Biochemist: Which surface does this antibody Fv cover on its target, a thioredoxin fold domain-containing protein from Ilumatobacteraceae?

Target: MNINTETREKRNLFARTRADAATTSPTVEPVIELDDDSFPTAITGCITIVDFWAPWCGPCKTLHPMFDKLADKHGTHPKLQFARVNVDTSPSAAEAFNIQSIPTLVVLNQSGQELDREVGLPGKRRLQRLARNARHTLSKGERQ

Starting design: VH: EVQLQESGTELVKPGASVKISCKASGYTSTRATMHWVKQRPEQGLEWIGYIYLRTGLTKYNEKFKVKATLTADQSSSTAYMQLNSLTSEDSAVYFCKRRDLSEENYEYWGQGTTLTVSS VL: DIELTQSPSSLSASLGGKVTITCKASQDVFSGLGWYQHKPGKGPRLLIHYTSELQPGIPSRFRGSGSGRDYSFSISNLEGGDIATYYCLQIKFGYTFGGGTKLEIK

Backbone model:
Amino acid sequence: MNINTETREKRNLFARTRADAATTSPTVEPVIELDDDSFPTAITGCITIVDFWAPWCGPCKTLHPMFDKLADKHGTHPKLQFARVNVDTSPSAAEAFNIQSIPTLVVLNQSGQELDREVGLPGKRRLQRLARNARHTLSKGERQ
Amino acid sequence: EVQLQESGTELVKPGASVKISCKASGYTSTRATMHWVKQRPEQGLEWIGYIYLRTGLTKYNEKFKVKATLTADQSSSTAYMQLNSLTSEDSAVYFCKRRDLSEENYEYWGQGTTLTVSS
Amino acid sequence: DIELTQSPSSLSASLGGKVTITCKASQDVFSGLGWYQHKPGKGPRLLIHYTSELQPGIPSRFRGSGSGRDYSFSISNLEGGDIATYYCLQIKFGYTFGGGTKLEIK
């Protein structure tokens, strides 16, 4: 029995991914806006650093420009991407990743498994470490 | 502790609509999803959809997209599911489930509402 | 859509024994799978969340494990109160229940 597991057609018009050859290239931002419908496809094939946030969250707004800068520095790597998920518009994603407070950053490997997480507002050094560790993981995997 | 009370047993005619309620009591947060689940004897559980209480955002199982409409009233802490164009296949027990997205990550279930669509 | 194939559909076991139920997903669900107990006349009860996270108040004789597409749930030291239907549920890509397993104890 052939089971087609890729039946999701709805795409958030503002959610796009930087993914090699498998999907449409992002057109606008180094940080990709994801939602409950787009994140399953987007997280396959790349290491993804995800910023879970909401409009009512003051520390999240403080994190946004720091995260944007990080994405600008590292987001050109073809298998490393930076994403943002609004928990008020994507409660399923928040449940799926057990997000209990925000901001929370989650680092996912190329198969979507969690590698690391940071709860609360990180400092700049912690942010750089998350990106550095993701790049190191990719360097080891790219010898295939 | 949160408790969920569903509306009582419903007996309705084919072709009609029904609105089932699920009222939360105890401490509640609006950062929660209220889910609905259908249970027919011998057929197990089917997820219908949810409503996110904070924003009113809904998501539906494609099978139920036309059949069901989910709403909520924050002021009364009550979620509703309307089922339309009832047939005998809609006769089932319907459960509400609340999933808090809080630190404790607990979930709570109603006692079930039995719907009988008479022929 | 994700399908969950739950096996077996029914079980019979002895008091004090152990049973194992499996749930196979049509694609990787990244450990986003839980286990529920459902007794007639009551709402379902979440026993295990995220593959292996035992819920508060649930005895440790209930256990879950697995990864990828393949998940297992076991009950040790079976008691009469364990007579129920058990379901897996994946939460990573929408919400999908398995077909259920009726447990009888003799």

Structural biologist: The target's P91–F97 helix, its flanking loops, and patches around W56, P40 and G112. HC and LC mark the binder's heavy and light chains, each numbered sequentially. All structures and binding effects here are computed and would need experimental confirmation.

Biochemist: HC Y52 hydrogen-bonds to target D88 and rests against D88 and P91. Might HC Y52F be expected to bind more poorly?

Structural biologist: No; predicted binding is similar, so we keep the starting design. The ring retains both packing contacts, and HC R31 gains a salt bridge to D88. The hydroxyl seems dispensable.

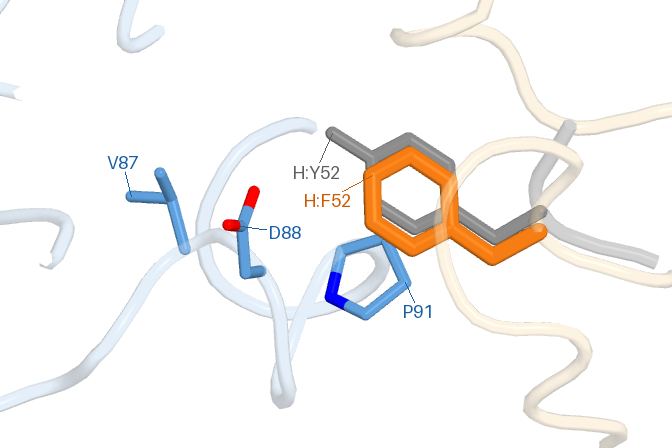
HC Y52F near target D88 and P91, with the old side chain gray, the new orange and target residues blue. In every panel, a dashed line is a polar contact in that particular model; some don't hold up in repeat predictions, and the text doesn't count them.

Biochemist: Is HC Y52E, replacing that same ring, likely to gain or lose affinity?

Structural biologist: Likely to lose a great deal, and no reliable pose emerges. Glutamate probably fails by removing the ring and bringing negative charge beside target D88.

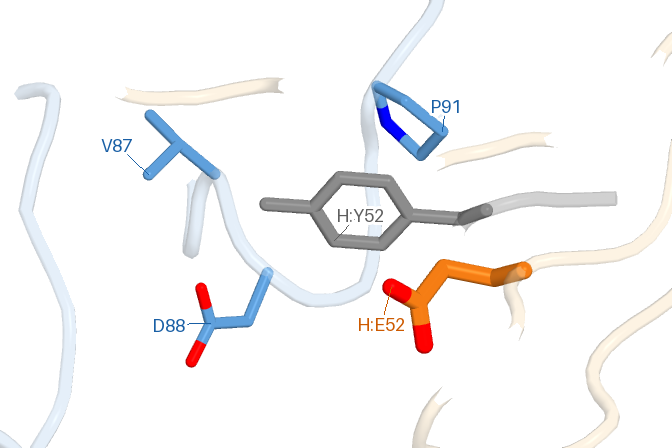
HC Y52E with target V87, D88 and P91.

Biochemist: HC T33 touches target P91. How does HC T33L rank against the running best?

Structural biologist: The variant appears far stronger and becomes the running best. Leucine reaches both P91 and E95, plausibly filling space along the target helix with its longer nonpolar side chain.

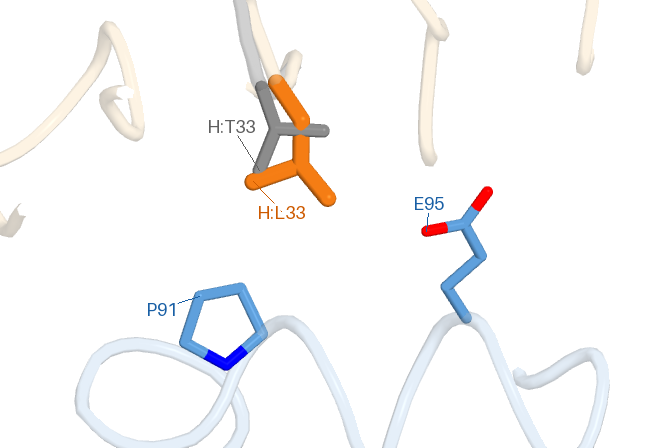
HC T33L with target P91 and E95.

Biochemist: Neither LC S31 nor LC G94 has a persistent target contact. Might LC S31T/G94S bind more poorly?

Structural biologist: No; it should bind better, and both edits carry forward. Neither new residue makes steady contact in this round. LC F93 gains target F39 and A93, and HC E103 gains S101, while HC L101 loses P91 and LC K92 loses F97. The loops may settle differently, but neither edit can be credited alone.

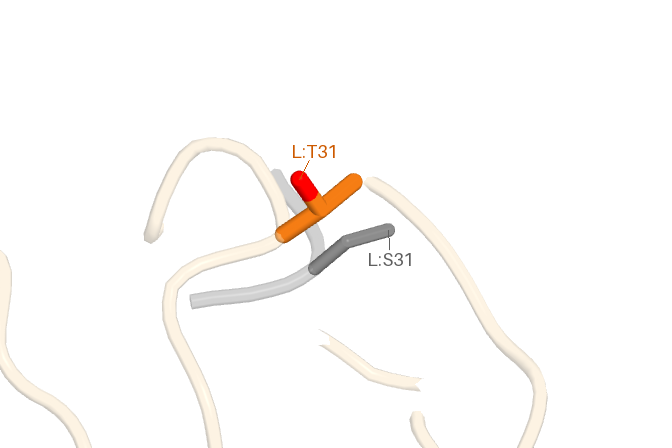
LC S31T, with no target residue close enough to draw.

Biochemist: LC Y50 now hydrogen-bonds to the backbone of target E95 and lies against N98. Would LC Y50V gain or lose affinity?

Structural biologist: A large loss is predicted, so tyrosine stays. Valine only grazes target A96, and HC E103 and N105 lose contacts with target Q100 and S101. Valine is probably too short to replace the ring.

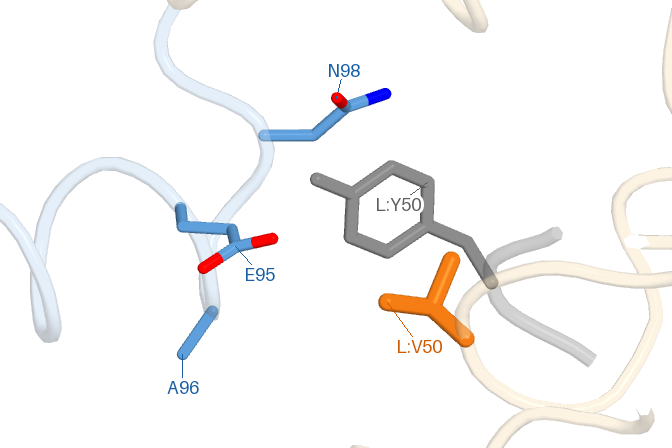
LC Y50V with target E95, A96 and N98.

Biochemist: HC R31 and R54 both lean on target W56. R31 also hydrogen-bonds to the target's Q100 backbone, and R54 forms a salt bridge with D88. Where does HC R31K/R54I rank?

Structural biologist: The running best is predicted to bind far more strongly. Lysine scarcely reaches W56, isoleucine makes no lasting contact, and HC Y52 loses its bond to D88. Arginine's flat, charged tip likely suits this aromatic and acidic patch, though the two edits' effects are inseparable.

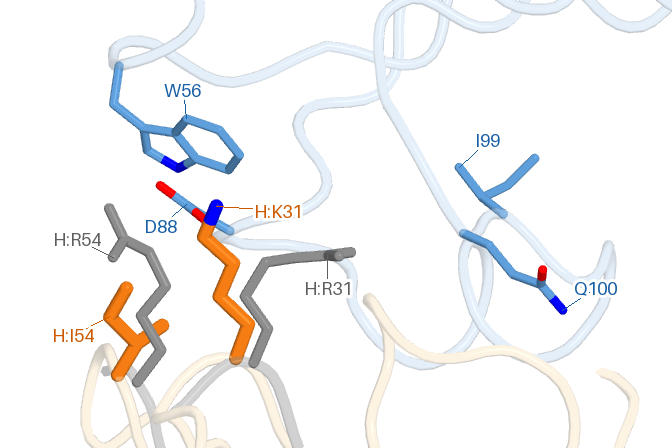
HC R31K/R54I with target W56, D88 and Q100.

Biochemist: LC K92 only brushes target P40 and A96. Might LC K92S weaken binding?

Structural biologist: No; stronger binding is expected, making this the running best. Serine has no steady contact, but LC F30 gains target P40, HC Y50 bonds to the target's S92 backbone, and HC R99 bonds to N98. HC E103 loses S101. Removing a long, underused side chain may let its neighbours sit closer.

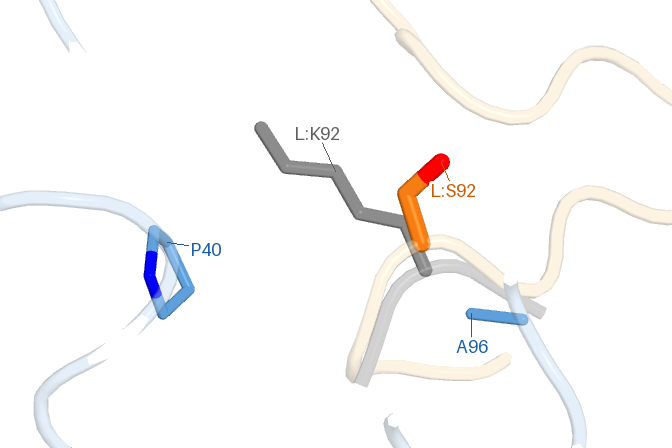
LC K92S with target P40 and A96.

Biochemist: HC N105 hydrogen-bonds to target N98. Is HC N105F likely to gain or lose affinity?

Structural biologist: Likely neither, so asparagine stays. Phenylalanine just skims N98 and Q100, suggesting that the lost bond matters little.

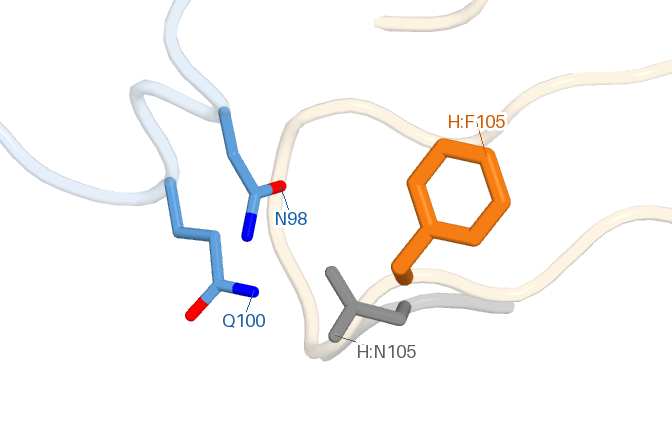
HC N105F with target N98 and Q100.

Biochemist: LC F30 nestles against target P40, I43, F97 and G112, while LC V29 has no stable contact. Which binds more strongly, LC V29N/F30E or the running best?

Structural biologist: The running best, by a wide predicted margin. The variant adopts another pose, with glutamate hardly touching target P91 and asparagine making no steady contact. Charge probably suits the original hydrophobic patch poorly, though losing valine could also disturb the loop.

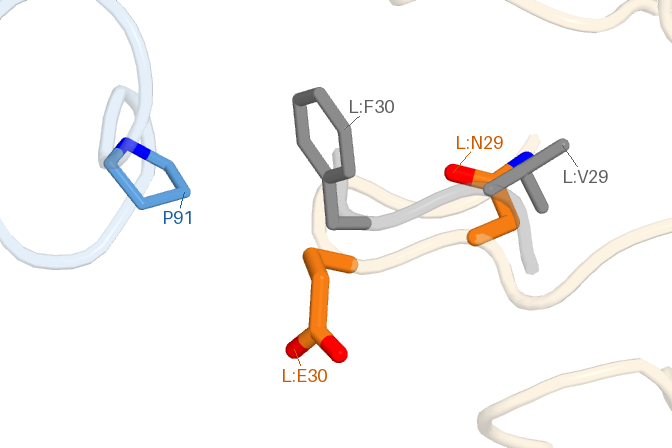
LC V29N/F30E near target P91, with the old binder laid onto the new pose.

Biochemist: HC Y50 packs against target P91 and hydrogen-bonds to S92, including its backbone. Might HC Y50S/LC F30R, which also replaces the ring on that hydrophobic patch, bind more poorly?

Structural biologist: Yes, poorer binding is expected, and we keep neither edit. In a changed pose, serine bonds to target T41, while arginine touches P91 and pairs with E95. These contacts apparently cannot make up for two lost rings.

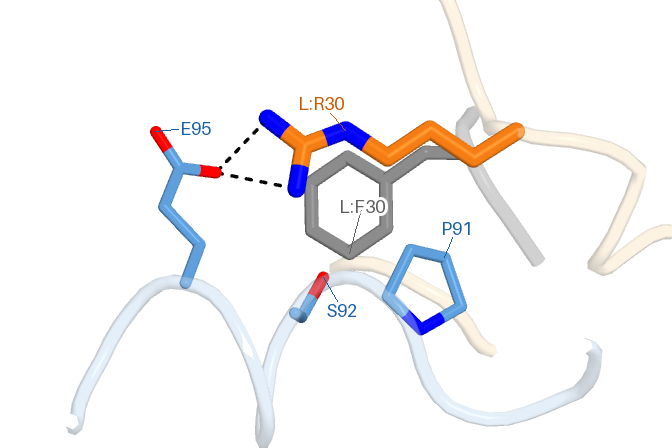
LC F30R with target P91, S92 and E95, the old binder laid onto the new pose.

Biochemist: HC L33 covers target P91 and E95, and HC Y52 holds D88 and P91. Would HC L33S/Y52P gain or lose affinity?

Structural biologist: It is likely to lose heavily, so the running best stands. Both new residues touch only P91. HC H35 loses its bond to target E95, HC Y50 trades its S92 bonds for one to D36, and acidic HC E107 approaches E95. Shrinking both side chains probably undermines the packing, and proline may strain its loop.

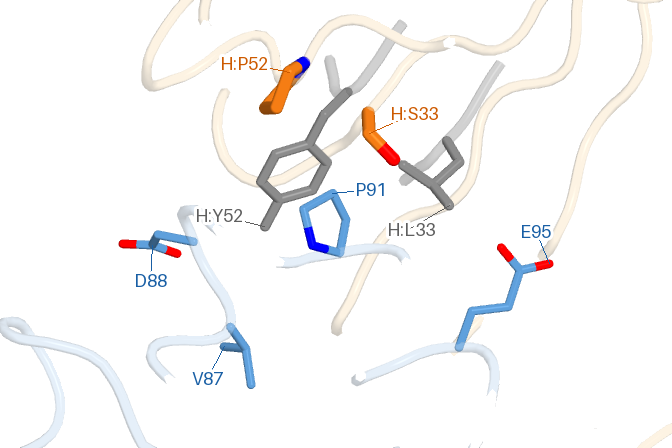
HC L33S/Y52P with target D88, P91 and E95.

Biochemist: Again LC V29 lacks steady contact and LC F30 fills the hydrophobic patch. How does LC V29L/F30Y rank?

Structural biologist: They look equivalent in the predictions, so nothing changes. Tyrosine retains target P40, I43, F97 and G112, and leucine's backbone bonds to Q113. Either aromatic ring seems to fit.

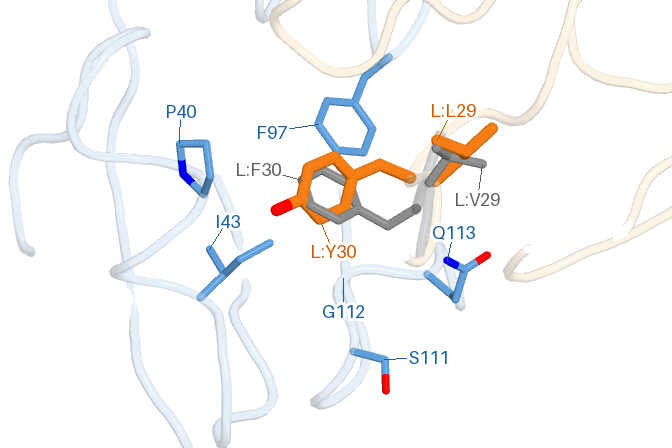
LC V29L/F30Y with target P40, I43, F97, G112 and Q113.

Biochemist: LC I91 sits against target E95 and A96. Might LC I91Q bind more poorly?

Structural biologist: No; binding should be similar, and isoleucine stays. Glutamine keeps only E95, while LC T31 gains a bond to the A96 backbone, perhaps compensating.

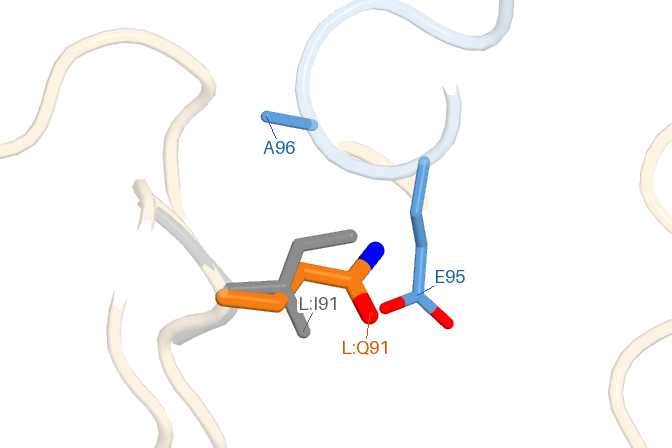
LC I91Q with target E95 and A96.

Biochemist: LC Y50 now rests on target F97 and hydrogen-bonds to E114. Is LC Y50F likely to gain or lose affinity?

Structural biologist: Affinity probably holds, and tyrosine stays. Phenylalanine lies against target N98, and HC R31 gains a bond to the Q100 backbone. Given the valine result, the ring seems to matter more than the hydroxyl.

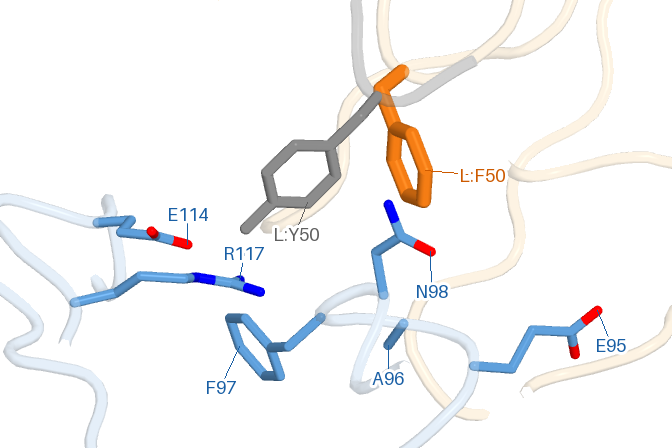
LC Y50F with target F97, N98 and E114.

Biochemist: Which design is best overall?

Structural biologist: The one carrying HC T33L and LC S31T/K92S/G94S. It is predicted to bind far better than the start, with a confidently modelled interface.

Final design: VH: EVQLQESGTELVKPGASVKISCKASGYTSTRALMHWVKQRPEQGLEWIGYIYLRTGLTKYNEKFKVKATLTADQSSSTAYMQLNSLTSEDSAVYFCKRRDLSEENYEYWGQGTTLTVSS VL: DIELTQSPSSLSASLGGKVTITCKASQDVFTGLGWYQHKPGKGPRLLIHYTSELQPGIPSRFRGSGSGRDYSFSISNLEGGDIATYYCLQISFSYTFGGGTKLEIK

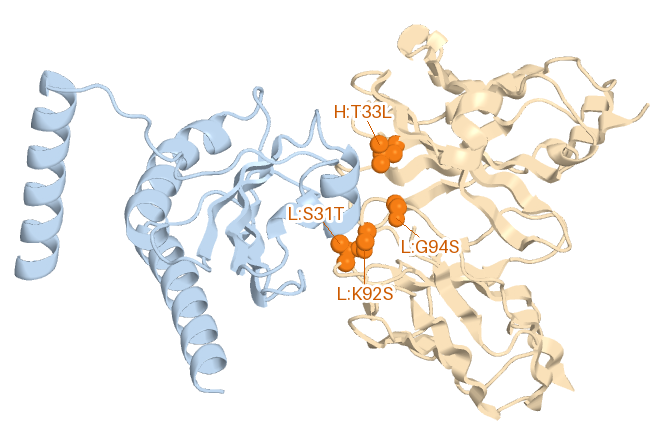
The final complex, with the target pale blue, the binder pale orange and side chains differing from the start as orange spheres.

Biochemist: What does this target want from a binder?

Structural biologist: The predictions favor close packing along its helix: leucine at HC 33 over target P91 and E95, and aromatic rings at HC 52 and LC 50, with optional hydroxyls. HC Y50 and LC F93 add further rings, and HC H35 and LC Y95 hydrogen-bond to target E95, though these four are not tested singly.

Paired edits support an aromatic at LC 30 for the target's P40, I43 and F97 patch, and keeping the HC R31 and R54 pair by target W56 and D88. Serine is favored over lysine at LC 92, as is the LC T31 and S94 combination, while HC 105 and LC 91 tolerate the replacements tried. The predictions argue against an acid beside target D88, charge on the hydrophobic patch, and small side chains in place of well-packed rings.